# Nanobody design against an LprI family lysozyme inhibitor

The target is a lysozyme inhibitor LprI family protein from Enterobacterales.

Target sequence: MSVKHRGKSMLFLVLFSALWLQQGRAASFDCAQAHTEDEVAVCHTPALNDLDVQMATEYRLLRGLVAMGQAGNMVDDQRQWLVARRRCGNQEACLLTRYRERLHQLNDVYQGLDRPR

Starting nanobody, numbered sequentially along the chain: QVQLQESGGGLVQPGGSLRLSCTASESLSSLFLVGWYRQISGKERELVARILINYGLTDYSDSVKGRFTITRDNTKNTVYLQMNSLKRGDTAVYYCNAKPVNGPSSDSIWGQGTQVTVSS

Backbone model:
Amino acid sequence: MSVKHRGKSMLFLVLFSALWLQQGRAASFDCAQAHTEDEVAVCHTPALNDLDVQMATEYRLLRGLVAMGQAGNMVDDQRQWLVARRRCGNQEACLLTRYRERLHQLNDVYQGLDRPR
Amino acid sequence: QVQLQESGGGLVQPGGSLRLSCTASESLSSLFLVGWYRQISGKERELVARILINYGLTDYSDSVKGRFTITRDNTKNTVYLQMNSLKRGDTAVYYCNAKPVNGPSSDSIWGQGTQVTVSS
């Protein structure tokens, strides 16, 4: 009688773990607080979520690497970019384009840093 | 939309100098990145030098480091490429390229190109 429930519990744990792995744990914003169409789309679209994780990581690292005045420019650019993202609504092609544009900008900042060989 | 006008190309002897100018139809502060590219005959277009306008960061290809300098003059809406110690291998069509700070697209803006010929 007691072995029957162990098998079902193991199956639920595996499925529950897979669902938790799909939650946006590294998005640039809390998906539990998402309420605009662009934010909701980012949270529910794996390709957009992956780009958001990449963008947020690169942004945070680069802000720590640039000079203080340049960090201010990065903050201003990020604010303008978020307005542009919001204007996409839930349109995936628009959102993908906005993220790829921002990632290119962040890479351009990185490439401009004076790096040793 | 932003338009770019290039000038300063021409014929020069090896070891000589030229200054290319790229003038934007709007404030440079609206541009994220301005770059000079060149197309050597029979080759793909390649980056020469670039400047992140509001950051003041510059980057150069290895083939031009120490010889070329990119600068900006915000009051003239102009980006310059000073080319010193020119070699025959620098012969190419030089293009100015710009990427805007904001916008719904990453559309690049290109000038029409200016010929630089290094010949004895």

All structures and binding effects described here are computed, not measured.

## Design 1: Leu57 to Thr and Ser106 to Asn

Replacing binder Leu57 with Thr and Ser106 with Asn is predicted to be strongly deleterious. In the starting parent, Leu57 in CDR2 rests against target Gln70, Gly112 and Leu113, while Ser106 in CDR3 makes a backbone hydrogen bond to target Glu101. The variant cannot be placed reliably on the target. Lost nonpolar packing is a plausible cause, but neither replacement is tested alone.

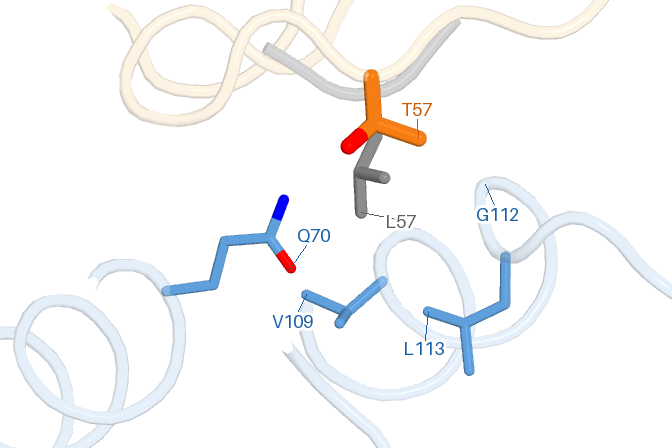
Leu57 to Thr, overlaid on the parent's pose near target Gln70, Gly112 and Leu113, with the old side chain gray, the new one orange and target residues blue. Throughout, dashed lines are the polar contacts of just the one model drawn; only those that persist from model to model count as bonds in the text.

## Design 2: Leu33 to Arg and Ser105 to Gln

Together, binder Leu33 to Arg and Ser105 to Gln are predicted to be beneficial. Leu33 in CDR1 only grazes target Asp108, whereas Arg forms a salt bridge with it. In CDR3, Gln105 loses serine's backbone hydrogen bond to target Glu101 and finds no lasting partner. The new charge pair is the likelier explanation, though it is not isolated. Both replacements enter the parent.

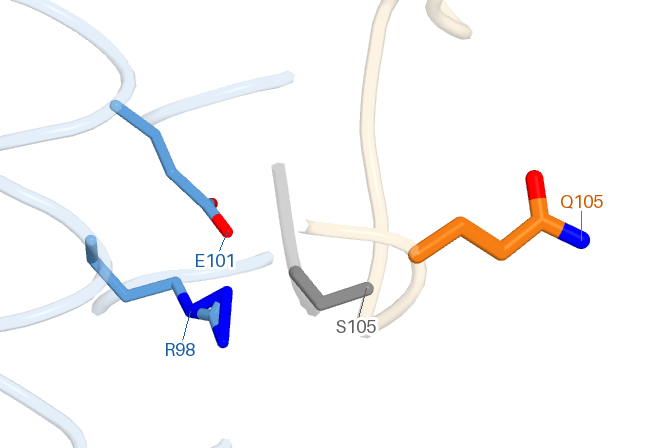
Ser105 to Gln, with target Arg98 and Glu101.

## Design 3: Val101 to Ser and Asp107 to Ser

The CDR3 replacements Val101 to Ser and Asp107 to Ser are predicted to be neutral. Binder residue 101 hydrogen bonds to target Gln105 through its backbone, which serine also supplies. Binder residue 107 has no persistent contact in either form. The parent is kept.

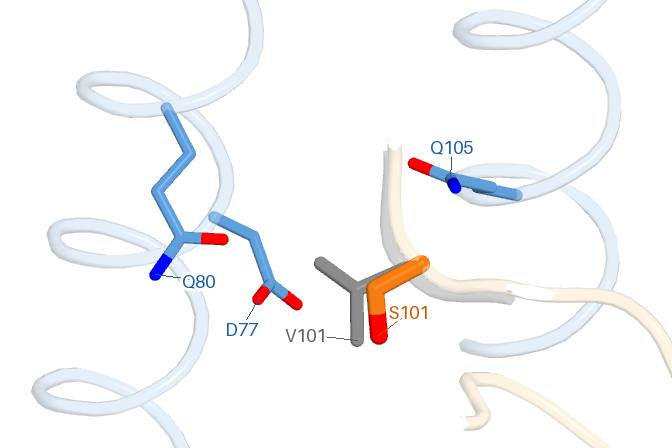
Val101 to Ser, with target Asp77, Gln80 and Gln105.

## Design 4: Asp59 to Ser

A neutral effect is predicted for binder Asp59 to Ser, in CDR2. Both side chains merely brush target Gln111, so the charge seems to contribute little in this parent. Asp stays.

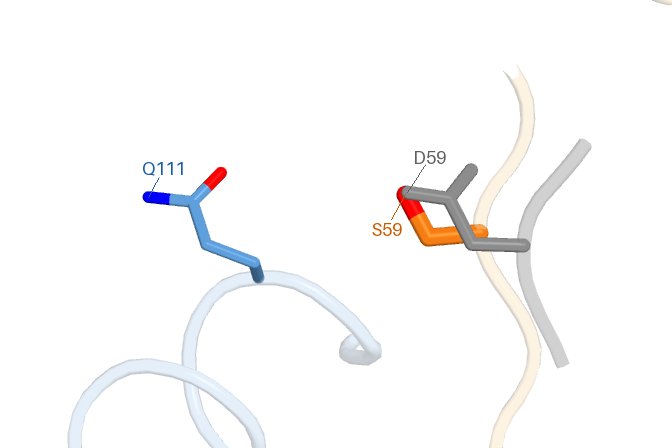
Asp59 to Ser, beside target Gln111.

## Design 5: Phe32 to Leu

Binder Phe32 to Leu, in CDR1, is predicted to be strongly deleterious. The parent's ring lies against target Gln105 and Asp108, and the variant has no dependable binding geometry. Leucine is also hydrophobic, which suggests that this helical surface needs the breadth or flatness of the ring.

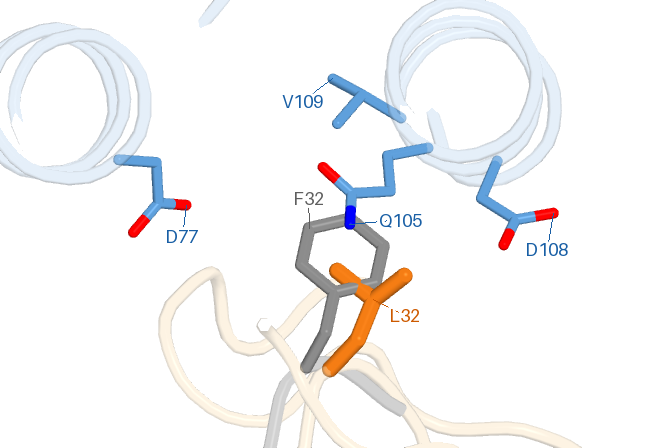
Phe32 to Leu, with target Asp77, Gln105, Asp108 and Val109.

## Design 6: Gly103 to Ser

In CDR3, Gly103 to Ser is predicted to be neutral. Either residue makes only glancing contact with target Arg98 and Glu101, so there appears to be room for a small side chain. Binder Arg50 loses its hydrogen bond to the backbone of target Asp108 at no evident cost. The parent retains Gly.

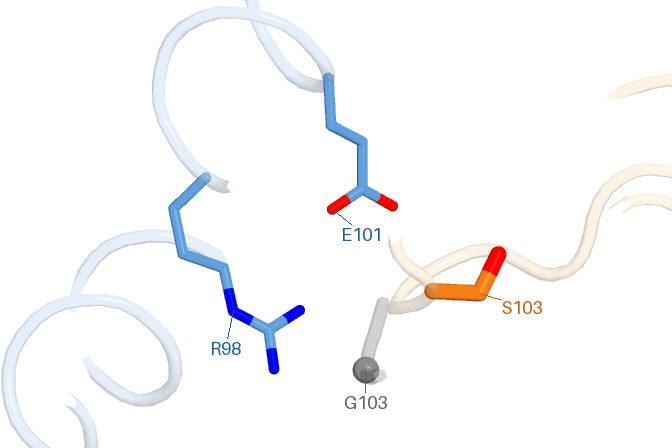
Gly103 to Ser, near target Arg98 and Glu101.

## Design 7: Arg33 to Tyr and Leu57 to Asn

Combining binder Arg33 to Tyr with Leu57 to Asn is predicted to be highly deleterious. Tyr33 gives up the salt bridge to target Asp108. Asn57 stays against target Gly112 and hydrogen bonds to the backbone of Asp108 and Val109, but leaves Gln70. Binder Arg50 also loses its bond to the target backbone. The new hydrogen bonds, and some added packing elsewhere, apparently cannot repay these losses, though each replacement's share is unknown.

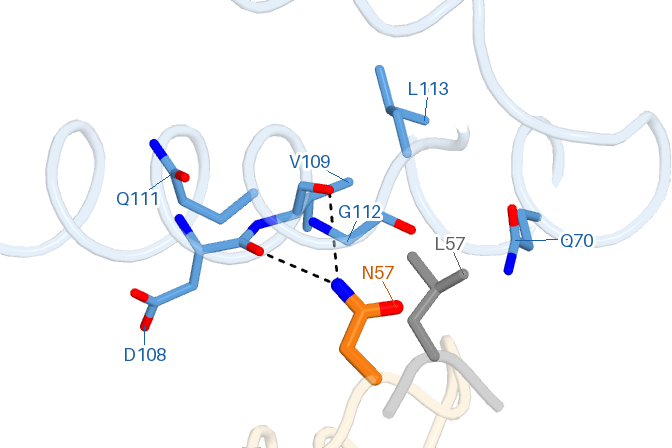
Leu57 to Asn, with target Gln70, Asp108, Val109 and Gly112.

## Design 8: Arg33 to Glu and Tyr55 to Arg

The prediction for binder Arg33 to Glu with Tyr55 to Arg is strongly deleterious. In the parent, Tyr55 in CDR2 nestles among target Gln70, Asn73, Met74 and Val109, hydrogen bonding to Asp77 through its hydroxyl and to Gln70 through its backbone. No trustworthy pose emerges for the variant. Glu33 would presumably repel target Asp108, and a flexible, charged Arg55 may fill the ring's site poorly.

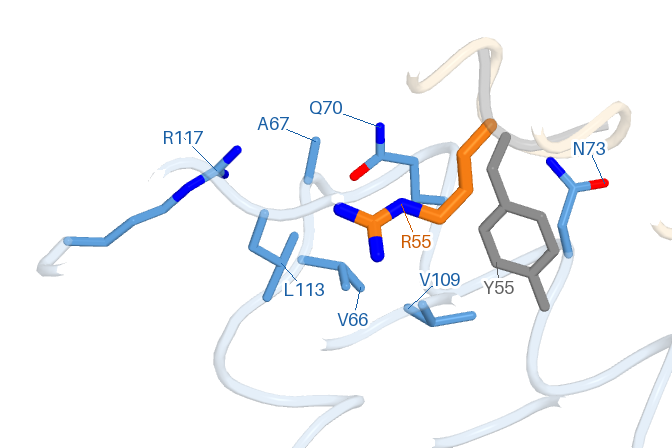
Tyr55 to Arg, overlaid on the parent's pose near target Gln70, Asn73, Val109 and Leu113.

## Design 9: Tyr55 to Pro

On its own, binder Tyr55 to Pro is predicted to be severely deleterious. Proline has neither the aromatic ring that meets target Met74 and Val109 nor the hydroxyl that reaches Asp77, and the variant's placement is uncertain. Proline also restricts the backbone, so a distorted CDR2 could add to the loss.

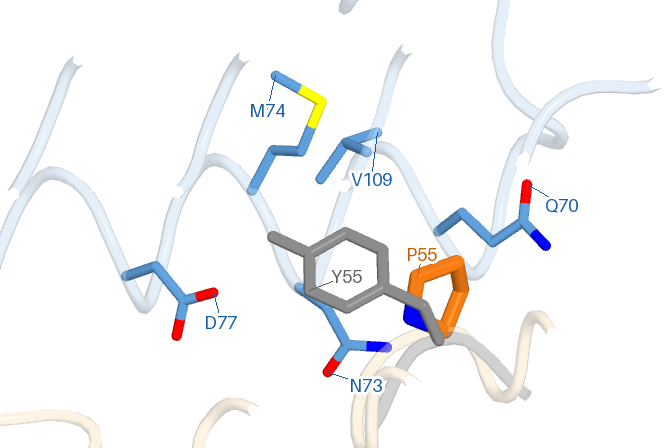
Tyr55 to Pro, overlaid on the parent's pose among target Gln70, Asn73, Met74, Asp77 and Val109.

## Design 10: Val101 to Arg

Binder Val101 to Arg is predicted to be neutral. Arg keeps the backbone hydrogen bond to target Gln105 and adds a salt bridge to Asp77, while binder Lys65 comes close to the similarly charged target Arg115. That repulsion, or the cost of desolvating and ordering arginine, may cancel the gain. Val remains in the parent.

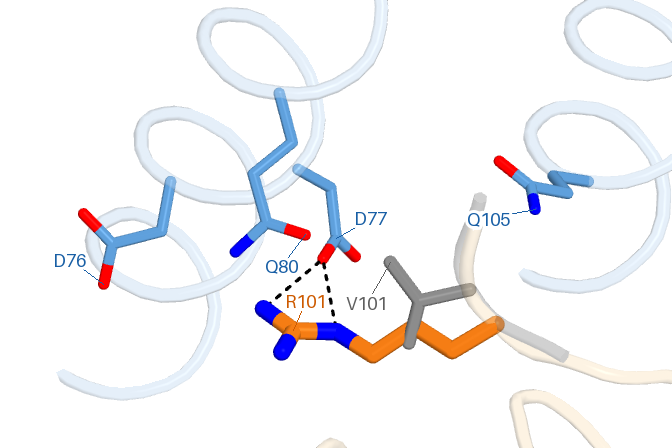
Val101 to Arg, with target Asp76, Asp77, Gln80 and Gln105.

## Design 11: Leu52 to Val and Tyr55 to Leu

Paired in CDR2, Leu52 to Val and Tyr55 to Leu are predicted to be strongly deleterious. The parent's Leu52 covers target Asp108 and Val109, and the variant yields no reliable complex. Both replacements shrink side chains that meet target Val109, and Leu55 cannot hydrogen bond to Asp77. An underfilled interface is a reasonable inference, with either replacement possibly responsible.

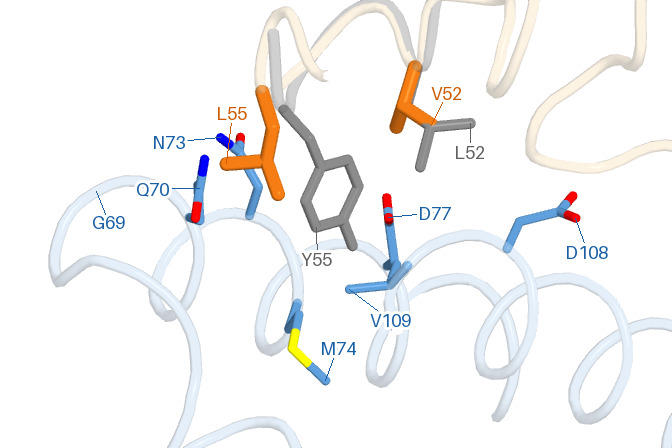
Tyr55 to Leu and Leu52 to Val, overlaid on the parent's pose near target Met74, Asp77, Asp108 and Val109.

## Design 12: Pro104 to Val

Pro104 to Val, in CDR3, is predicted to be beneficial. Proline scarcely reaches target Arg98, whereas valine sits against Thr97, and binder Asn102 gains a backbone hydrogen bond to target Arg98. Releasing proline's constraint may let the loop settle along this helix. This design becomes the parent.

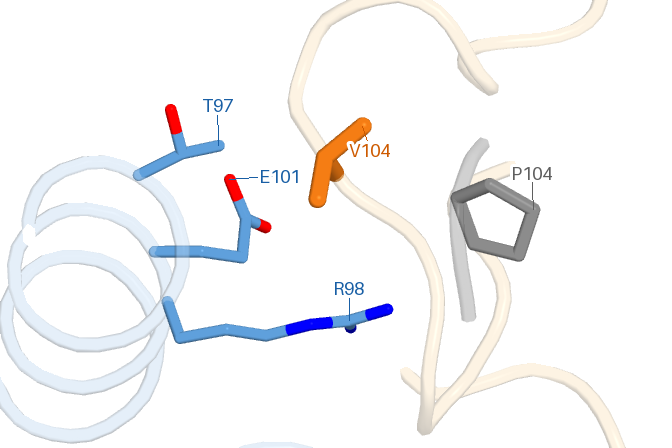
Pro104 to Val, with the earlier binder overlaid on the new pose near target Thr97, Arg98 and Glu101.

## Design 13: Asn54 to His and Ser106 to Tyr

A beneficial effect is predicted for binder Asn54 to His with Ser106 to Tyr. His54 in CDR2 preserves the backbone hydrogen bond to target Asn73, and both leans on and hydrogen bonds to Asp77. Binder residue 106 has no stable contact before or after. Elsewhere, binder Phe32 and Arg50 stop packing against target Asp108, and binder Asn102 loses a hydrogen bond to target Gln80. The contacts point toward histidine, a suitable donor for a carboxylate, but the pair is not separated. Both are carried forward.

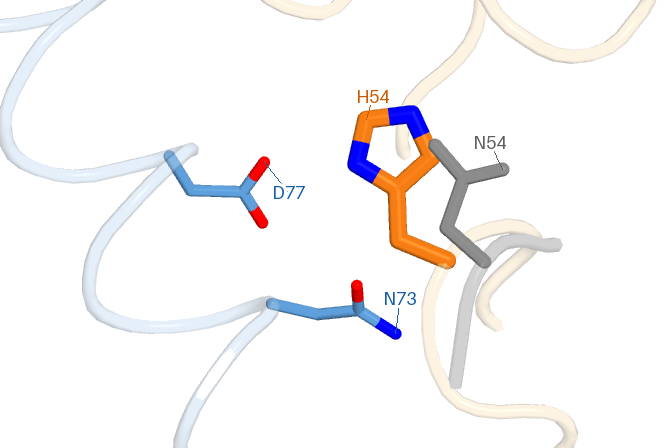
Asn54 to His, with target Asn73 and Asp77.

## Design 14: Arg33 to Lys and Tyr55 to Phe

Binder Arg33 to Lys with Tyr55 to Phe is predicted to be deleterious. Lys maintains the salt bridge to target Asp108, and Phe maintains the ring packing but cannot hydrogen bond to target Asp77. Binder Leu57 and Gln105 also lose their packing with target Val109 and His104, respectively. The missing hydroxyl may explain the decline, although lysine could contribute.

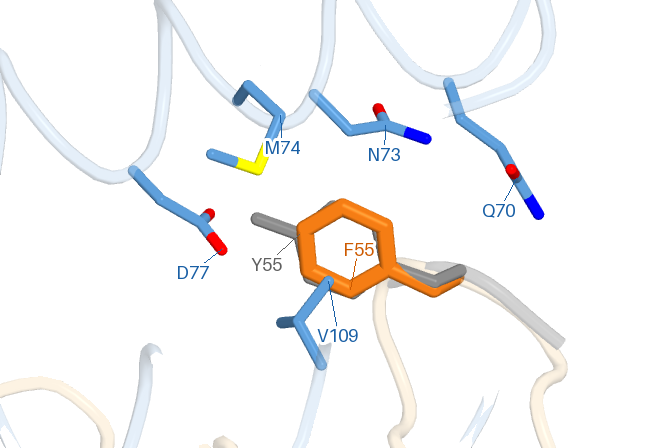
Tyr55 to Phe, among target Gln70, Asn73, Met74, Asp77 and Val109.

## Design 15: Phe32 to Asn and Gln105 to Ser

Changing binder Phe32 to Asn and Gln105 to Ser is predicted to be strongly deleterious. Asn32 still meets target Gln105, but with a smaller, polar side chain. The parent's own Gln105 now lies against target His104 and makes a backbone hydrogen bond to Glu101, and Ser loses both contacts. Binder Val101 loses its bond to target Gln105, and binder Val104 leaves target Thr97. A need for the ring would agree with Design 5, but a loosened CDR3 may matter too.

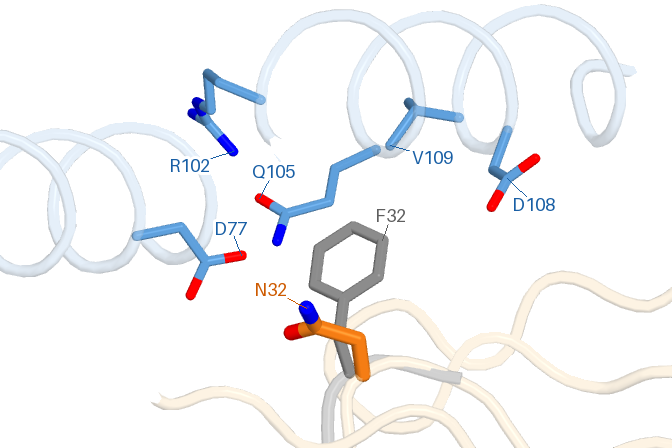
Phe32 to Asn, with target Gln105, Asp108 and Val109.

## Design 16: Arg33 to Asp

Binder Arg33 to Asp is predicted to be deleterious. The salt bridge with target Asp108 gives way to two neighboring negative charges. Packing against target Asn73 passes from binder Tyr55 to His54, and binder Gln105 leaves target His104. This single replacement supports the inference that position 33 benefits from a complementary charge.

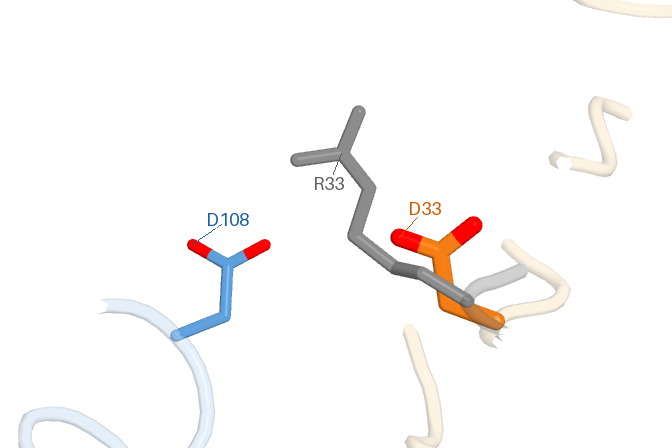
Arg33 to Asp, beside target Asp108.

## Design 17: Gln105 to Gly and Asp107 to Ser

Binder Gln105 to Gly and Asp107 to Ser are jointly predicted to be neutral. Gly105 gives up the contacts with target Glu101 and His104 and only skims Thr97, while Ser107 brushes target Glu101. Binder Val104 also loses its packing with target Thr97. The contacts do not explain why these losses cost so little. The parent is kept.

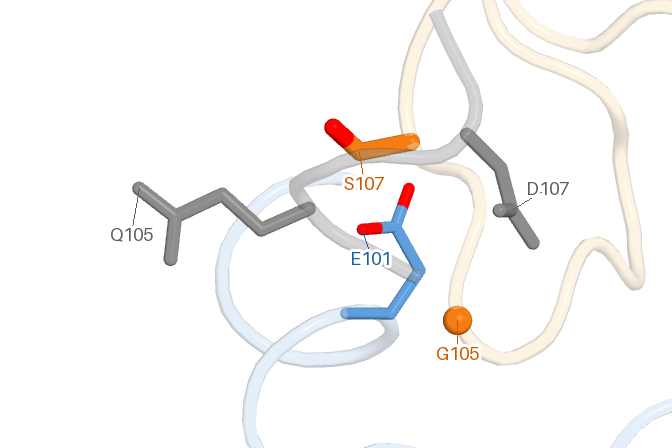
Gln105 to Gly and Asp107 to Ser, with the earlier binder overlaid on the new pose near target Glu101.

## The resulting design and the target's preferences

The best design overall is Design 13, predicted to bind far better than the start and modelled with a confident interface. It carries Leu33 to Arg, Asn54 to His, Pro104 to Val, Ser105 to Gln and Ser106 to Tyr.

Final sequence: QVQLQESGGGLVQPGGSLRLSCTASESLSSLFRVGWYRQISGKERELVARILIHYGLTDYSDSVKGRFTITRDNTKNTVYLQMNSLKRGDTAVYYCNAKPVNGVQYDSIWGQGTQVTVSS

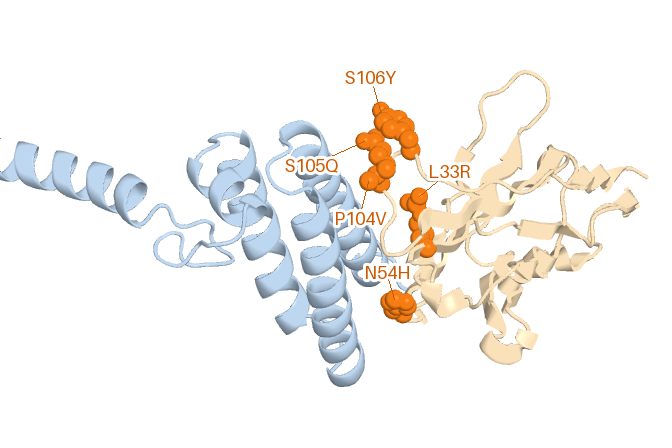
The final complex, with the target pale blue, the binder pale orange and side chains that differ from the start as orange spheres.

The predictions favor an interface carried by CDR1 and CDR2. In CDR1, that means an aromatic Phe32 against target Gln105 and a positive Arg33 facing target Asp108. In CDR2, it means Tyr55 packed among target Gln70, Asn73, Met74 and Val109, with both Tyr55 and His54 hydrogen bonding to target Asp77. Binder Leu52 and Leu57 supply nonpolar bulk around target Val109, although the evidence for them, as for His54, comes from paired replacements. Binder Asp59 forms a salt bridge with target Arg115 in the final model, so its earlier tolerance of Ser may no longer hold.

CDR3 works largely through its backbone and appears more permissive: Val is favored over Pro at 104, while positions 101, 103 and 107 accept the alternatives tried. The predictions argue against removing the rings at binder positions 32 and 55, placing an acid at 33, or trimming the CDR2 leucines. They also caution against judging a replacement by a new salt bridge or hydrogen bond alone.